Biochemist: The target is a bacterial YgiT-type zinc finger domain-containing protein: MTDQEQCAFCGNTHLTAKTTRYLHQAQGEMLIVEHVPCIECDFCGEQYFDVQVLKQIEADHQAINEHRKQPARFVKVAVDEFRAA

The starting antibody Fv is: VH: QVQLVESGGGVVRPGRSLRLSCAASGFTFSFRSMNWVRQAPGKGLEWVAYISFDGGDTYYRDSVKGRFTISRDDSKNTLYLQMNSLRTEDTAVYYCARDGFWSPVLDILLDGLGVWGLGTTVTVSS VL: DIVMTQSPLSLSVTPGEPASISCRSSQSVVSSSGNNYLDWYLQKPGHSPQLLIYLASKRFSGVPDRFSGSGSGTEYTLKISRVEAEDVGVYYCMQILEFPFTFGQGTKLEIK

The two are predicted to dock like this:
């Protein structure tokens, strides 16, 4: 019997604490947040985040969109349209 | 195994201090924000304090601000609550609880405030 | 502070019958991204609280499917489709949208 924490999706018991690049989308806008702490399942790759961290990202994104906070930088993102062959 | 164990409760007179500890094991403590929640005898649950995973943000319920201090020592996997100027209305069982982790991609909670200790009892009486 | 008001405060249910508990908040507990930051907990007699429902409607791992949550904004409901003896305890709603986090007063569920 193991009391080990398991991935909620696949059941694997090997979870690694790390930081990751997080893409947040809200209201048709995108924000990249670097170095976000998470726990990642070694088998399926699913990432889990502290709820307060996610709430802070949400609040920061809104502040950026409303010009109350400046992001660290901007990047260009290509946008394309799907076409049938 | 994921576990939280509180200690440091006791019986004290009003105006005295106690320090509660919460020993964590089975998970990466330094990545988790933590809470203290209390329950007075025969009463409901009452959130007390919060500390962020990096220790940078703390919040308190108004009735304990200035008297209680939440802190953490990640090298010891331990959460603390320093309780000064105790009052009879602080009498309660005190629980530590780990903040939730969520996968926004799968919309699956690994836990919410789903990991709680067994509690430690603080009694403030003259 | 967001005040959470539960009703009823006490509930006596025949085994196998449904139960419904409501929770009303003094202001919306919905974030700008549309997330309902409302959880439901059960505290069985002599035990620590355990999470049942998170984000208003999502069942925590290992919670039986007879438990369901619904609602949005300021009005939330926990339903138990068929009450069992093991469901006895006090049920709490909690908002985690903003500090201070606040609980409802609790609803004691008993078997009659």
């Amino acid at each position: 019997m193991t009391d080990q924490e398991q991935c909620a999706f696949c059941g694997n018991t090997h979870l690694t604490a790390k930081t990751t690049r997080y893409l947040h989308q809200a209201q048709g806008e995108m924000l990249i947040v670097e170095h976000v702490p998470c726990i990642e399942c070694d088998f399926c790759g699913e990432q889990y985040f502290d709820v307060q961290v996610l709430k802070q990202i949400e609040a920061d994104h809104q502040a950026i969109n409303e010009h109350r906070k400046q992001p660290a930088r901007f990047v260009k993102v290509a946008v394309d349209e799907f076409r049938a062959a | 195994q994921v576990q939280l164990v509180e200690s440091g409760g006791g019986v004290v007179r009003p105006g005295r201090s106690l320090r509660l500890s919460c020993a964590a094991s089975g998970f990466t403590f330094s990545f988790r924000s933590m809470n203290w929640v209390r329950q007075a005898p025969g009463k409901g649950l009452e959130w007390v304090a919060y500390i962020s995973f990096d220790g940078g943000d703390t919040y308190y319920r108004d009735s304990v601000k200035g008297r209680f201090t939440i802190s953490r020592d990640d090298s010891k996997n331990t959460l603390y609550l320093q309780m000064n100027s105790l009052r009879t209305e602080d009498t309660a069982v005190y629980y530590c609880a780990r903040d939730g982790f969520w996968s926004p991609v799968l919309d699956i909670l690994l836990d919410g405030l789903g990991v709680w200790g067994l509690g430690t009892t603080v009694t403030v009486s003259s | 502070d967001i005040v959470m008001t539960q009703s009823p405060l006490s509930l006596s249910v025949t085994p196998g019958e449904p139960a419904s508990i409501s929770c009303r908040s003094s202001q919306s507990v919905v974030s700008s991204s549309g997330n309902n930051y409302l959880d439901w907990y059960l505290q069985k007699p002599g035990h620590s609280p355990q999470l049942l429902i998170y984000l208003a409607s999502k069942r925590f791992s290992g919670v039986p499917d007879r438990f369901s949550g619904s609602g949005s904004g300021t009005e939330y409901t926990l339903k138990i489709s068929r009450v069992e003896a093991e469901d006895v305890g006090v049920y709490y709603c909690m908002q985690i949208l903003e500090f201070p986090f606040t609980f409802g007063q609790g609803t004691k569920l008993e078997i009659k």

Structural biologist: All structures and binding effects here are computed, and would need experiments to confirm them.

Biochemist: With each chain numbered sequentially, the first round is VH G26D. What happens?

Structural biologist: This CDR-H1 glycine grazes target E5. The mutation is predicted to be harmless, and the starting design remains the current lead. Aspartate also only grazes E5, and a few new contacts elsewhere, including VH Q1 with target D3, bring no clear gain.

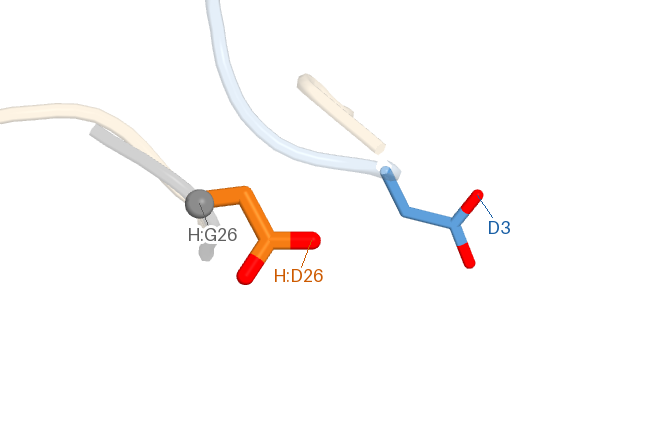
VH G26D with target D3, showing the old residue in gray, the new in orange and the target in blue. Each close-up shows one of several predicted models, with close polar atoms joined by dashes; the text counts only contacts that most of the models share.

Biochemist: What about VH F101D?

Structural biologist: This CDR-H3 ring rests against target I39, Y48, F49 and D50. The variant is predicted to bind worse and is dropped. Aspartate cannot be placed reliably, but a small charged group probably suits this largely hydrophobic patch poorly.

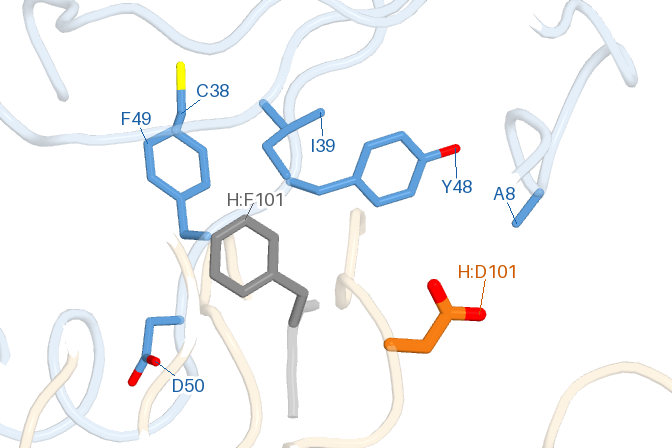
VH F101D overlaid on the earlier pose, with target I39, Y48, F49 and D50.

Biochemist: And VH S33R, in CDR-H1?

Structural biologist: The serine hydrogen-bonds to target D50. Arginine is expected to hurt, so serine stays. The new geometry is uncertain; perhaps arginine is too bulky, despite its complementary charge.

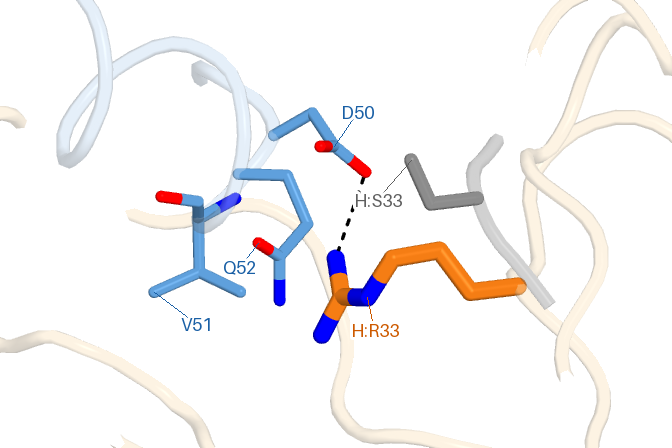
VH S33R with target D50, V51 and Q52.

Biochemist: How does VH I108A fare?

Structural biologist: This CDR-H3 isoleucine only brushes target A8, F9 and Y48. Trimming it is predicted to be harmless, leaving the current lead unchanged. Alanine's placement is unclear, but those light contacts probably contribute little.

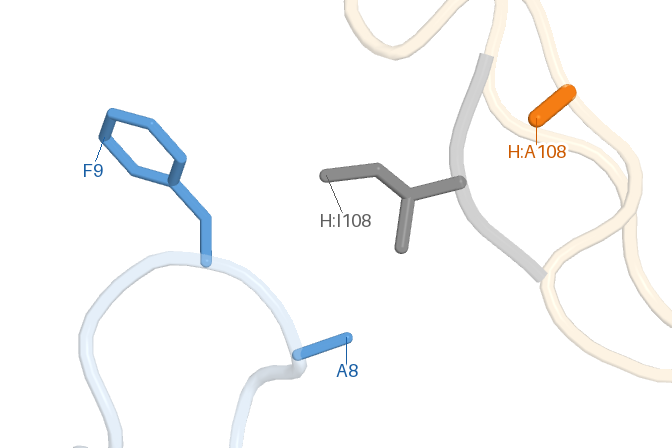
VH I108A overlaid on the earlier pose, with target A8 and F9.

Biochemist: What does VH R32N do?

Structural biologist: The CDR-H1 arginine makes marginal contact with target E5. The mutation is predicted to be harmful and is set aside. No dependable pose emerges, and the contacts don't explain the loss, though positive charge may suit this acidic neighborhood.

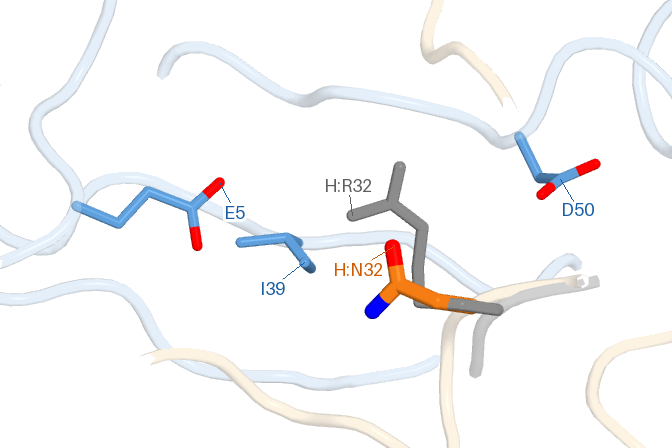
VH R32N with target E5, I39 and D50.

Biochemist: And VH D99Y, in CDR-H3?

Structural biologist: The aspartate hydrogen-bonds to target Q52 but lies near the negative target D50. Predicted binding is about the same, so aspartate stays. Tyrosine's position is unresolved; relief from repulsion might offset a lost bond.

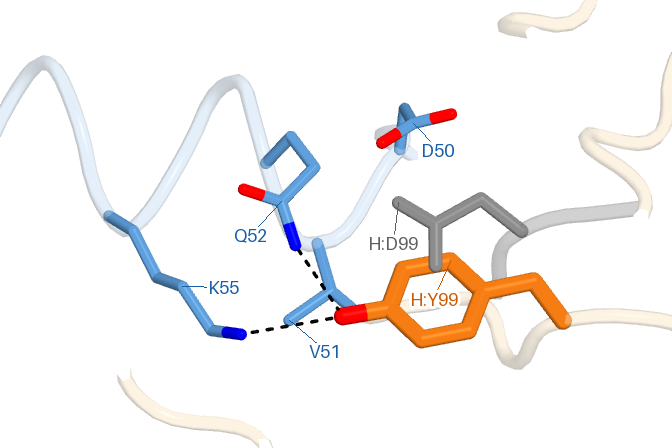
VH D99Y with target D50, V51, Q52 and K55.

Biochemist: What about VH S33H?

Structural biologist: This again replaces the serine bonded to target D50. The variant is predicted to bind worse and is not kept. Histidine has no reliable placement either, and together with arginine it suggests that this site prefers something small.

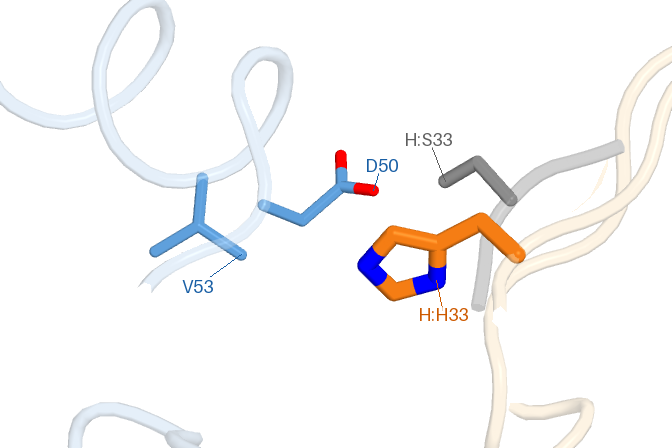
VH S33H with target D50 and V53.

Biochemist: The next round is VL I96D. How does it go?

Structural biologist: This CDR-L3 isoleucine hydrogen-bonds to target K55 through its backbone. The variant is predicted to bind far better and becomes the current lead. Aspartate keeps that bond and adds a salt bridge to K55, the likely source of the gain. Contacts also rearrange elsewhere: VH V2 and F27 reach target D3, while VH T28 bonds to target E5 and VH R98 loses its salt bridge there.

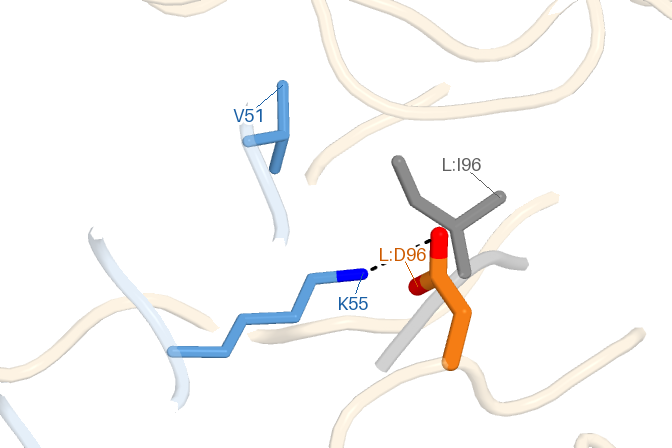
VL I96D with target V51 and K55.

Biochemist: What does VH V105S do on that background?

Structural biologist: The CDR-H3 valine lies against target E46. Serine is predicted to be helpful and is carried forward. It hydrogen-bonds to E46, and a polar side chain plausibly suits that carboxylate better than a hydrophobic one.

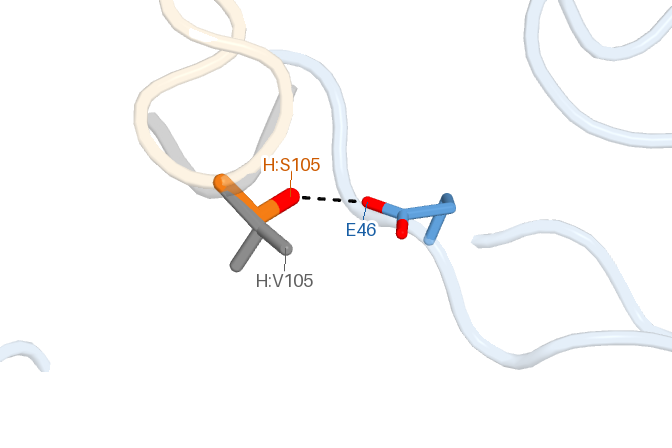
VH V105S with target E46.

Biochemist: And VH S105E at the same position?

Structural biologist: That replaces the hydroxyl bonded to target E46. It is expected to neither help nor hurt, so serine stays. Glutamate hardly contacts E46, which suggests that polarity, or simply removing valine, matters more than that particular bond.

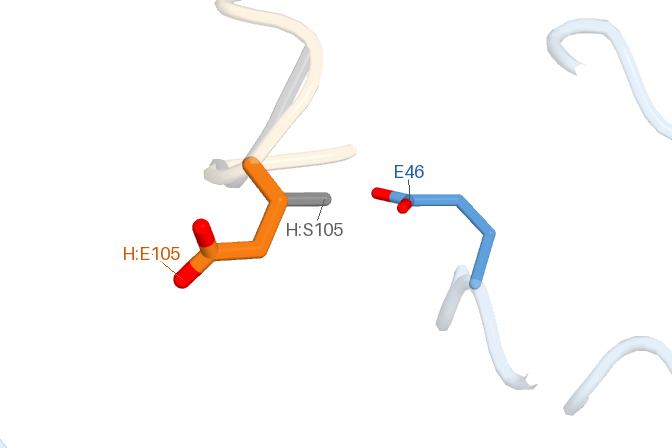
VH S105E with target E46.

Biochemist: How about VH G100I?

Structural biologist: This CDR-H3 glycine skims target D50 and V51. Isoleucine is predicted to be harmful and is dropped. It sits against V51 and forms a backbone hydrogen bond with it, but the pose shifts, and VH V2 and F27 lose target D3. The loop may be unable to fit a branched side chain without disturbing other contacts.

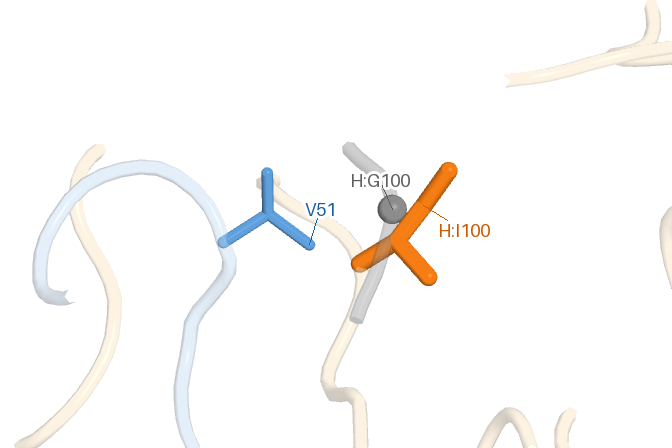
VH G100I with target V51.

Biochemist: What happens with VL Y37D?

Structural biologist: This CDR-L1 tyrosine lies against target K55 and E58 and hydrogen-bonds to E58. The variant is predicted to bind far worse, so tyrosine stays. Aspartate gives up those contacts and puts negative charge near E58, probably adding repulsion to the lost packing. VH R98 also loses a salt bridge with target D3.

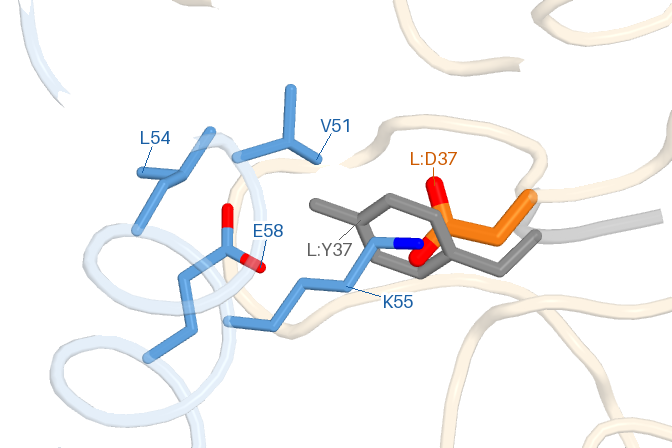
VL Y37D with target V51, L54, K55 and E58.

Biochemist: And VH F31Y, in CDR-H1?

Structural biologist: The phenylalanine contacts target M1, L15 and I39. Tyrosine is predicted to be harmless, but is not adopted. It touches the same residues, so the ring seems to do the work.

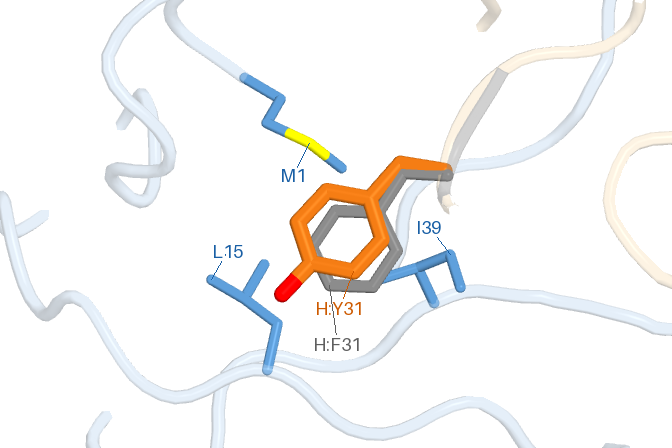
VH F31Y with target M1, L15 and I39.

Biochemist: What does VH F53S do?

Structural biologist: This CDR-H2 ring covers target P37, C38, I39 and D50. The mutation is expected to help, and it joins the current lead. Serine hydrogen-bonds to D50 through both backbone and side chain. VH S33 and Y50 lose their bonds to that aspartate, and VH D99 no longer sits close to its charge. Target D50 may prefer a small polar partner to an aromatic cover.

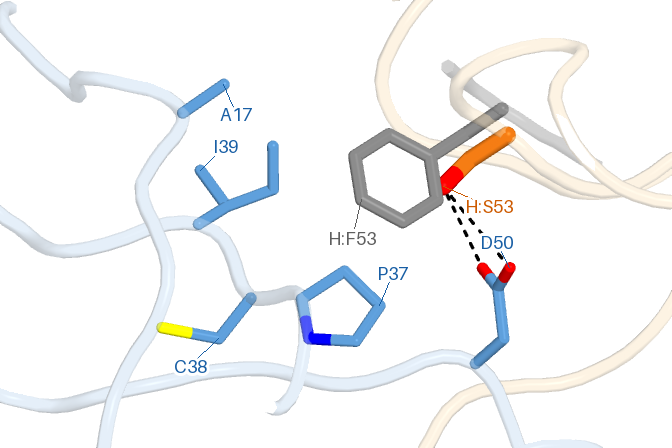
VH F53S with target P37, C38, I39 and D50.

Biochemist: How does VH S103V fare?

Structural biologist: This CDR-H3 serine bonds to the backbone of target Q47 and leans on target Y48. Predicted binding hardly changes, and the current lead stands. Valine keeps the Y48 contact without the bond, a loss perhaps offset by a bond gained between VH T28 and target E5.

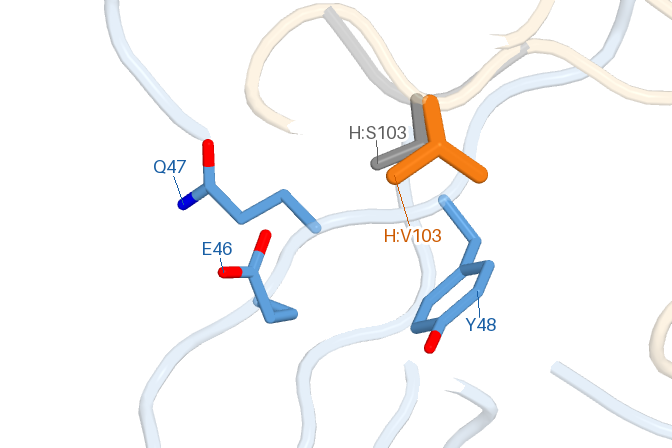
VH S103V with target E46, Q47 and Y48.

Biochemist: And VL F99Q?

Structural biologist: The CDR-L3 ring rests on target Q52. Glutamine is predicted to be harmless, though it is not kept. It only grazes Q52, while VH contacts are both gained and lost, so the ring appears dispensable.

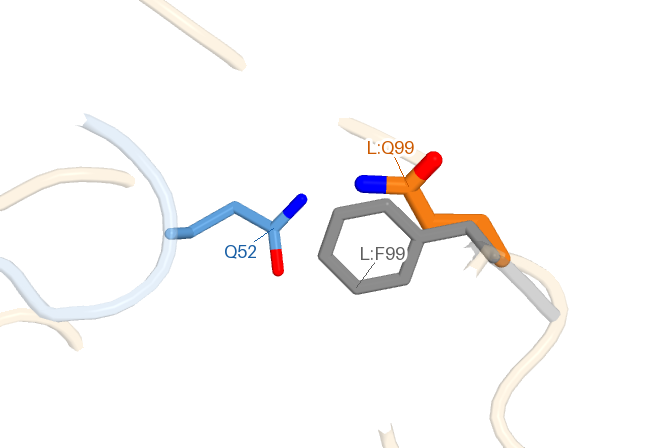
VL F99Q with target Q52.

Biochemist: Which design comes out best overall?

Structural biologist: The one carrying VL I96D, VH V105S and VH F53S, which is predicted to bind far better than the start, with a confidently modelled interface.

Its sequence is: VH: QVQLVESGGGVVRPGRSLRLSCAASGFTFSFRSMNWVRQAPGKGLEWVAYISSDGGDTYYRDSVKGRFTISRDDSKNTLYLQMNSLRTEDTAVYYCARDGFWSPSLDILLDGLGVWGLGTTVTVSS VL: DIVMTQSPLSLSVTPGEPASISCRSSQSVVSSSGNNYLDWYLQKPGHSPQLLIYLASKRFSGVPDRFSGSGSGTEYTLKISRVEAEDVGVYYCMQDLEFPFTFGQGTKLEIK

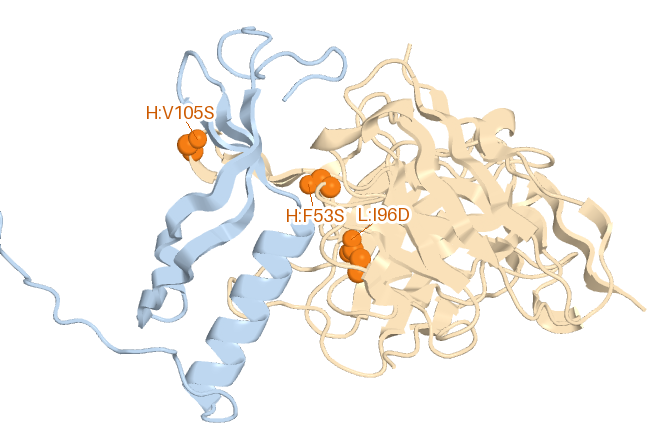
The whole final complex, with the target pale blue, the binder pale orange and the side chains that differ from the start as orange spheres.

Biochemist: So what does this target want from a binder?

Structural biologist: The predictions favor polar partners for its charged residues. On the target helix, K55 suits an acid at VL 96 and also pairs with VH D111, while target E58 takes hydrogen bonds from VL S31, S33, N35 and Y37. Target D50 favors a small hydrogen-bonding residue at VH 53, and target E46 a polar one at VH 105.

CDR-H3 supplies much of the hydrophobic packing. VH F101 and L106 meet target Y48, VH W102 and P104 meet target Y22 and F49, and VH L109 meets target V51 and L54. In CDR-H1, either phenylalanine or tyrosine serves at VH 31.

The predictions argue against aspartate in place of the rings at VH 101 and VL 37, against bulk at VH 33 or 100, and against trading VH R32 for asparagine. Charge needs precise placement: VL 96 and VL 37 both contact target K55, yet aspartate is expected to help greatly at the first and hurt greatly at the second, where it lies near target E58.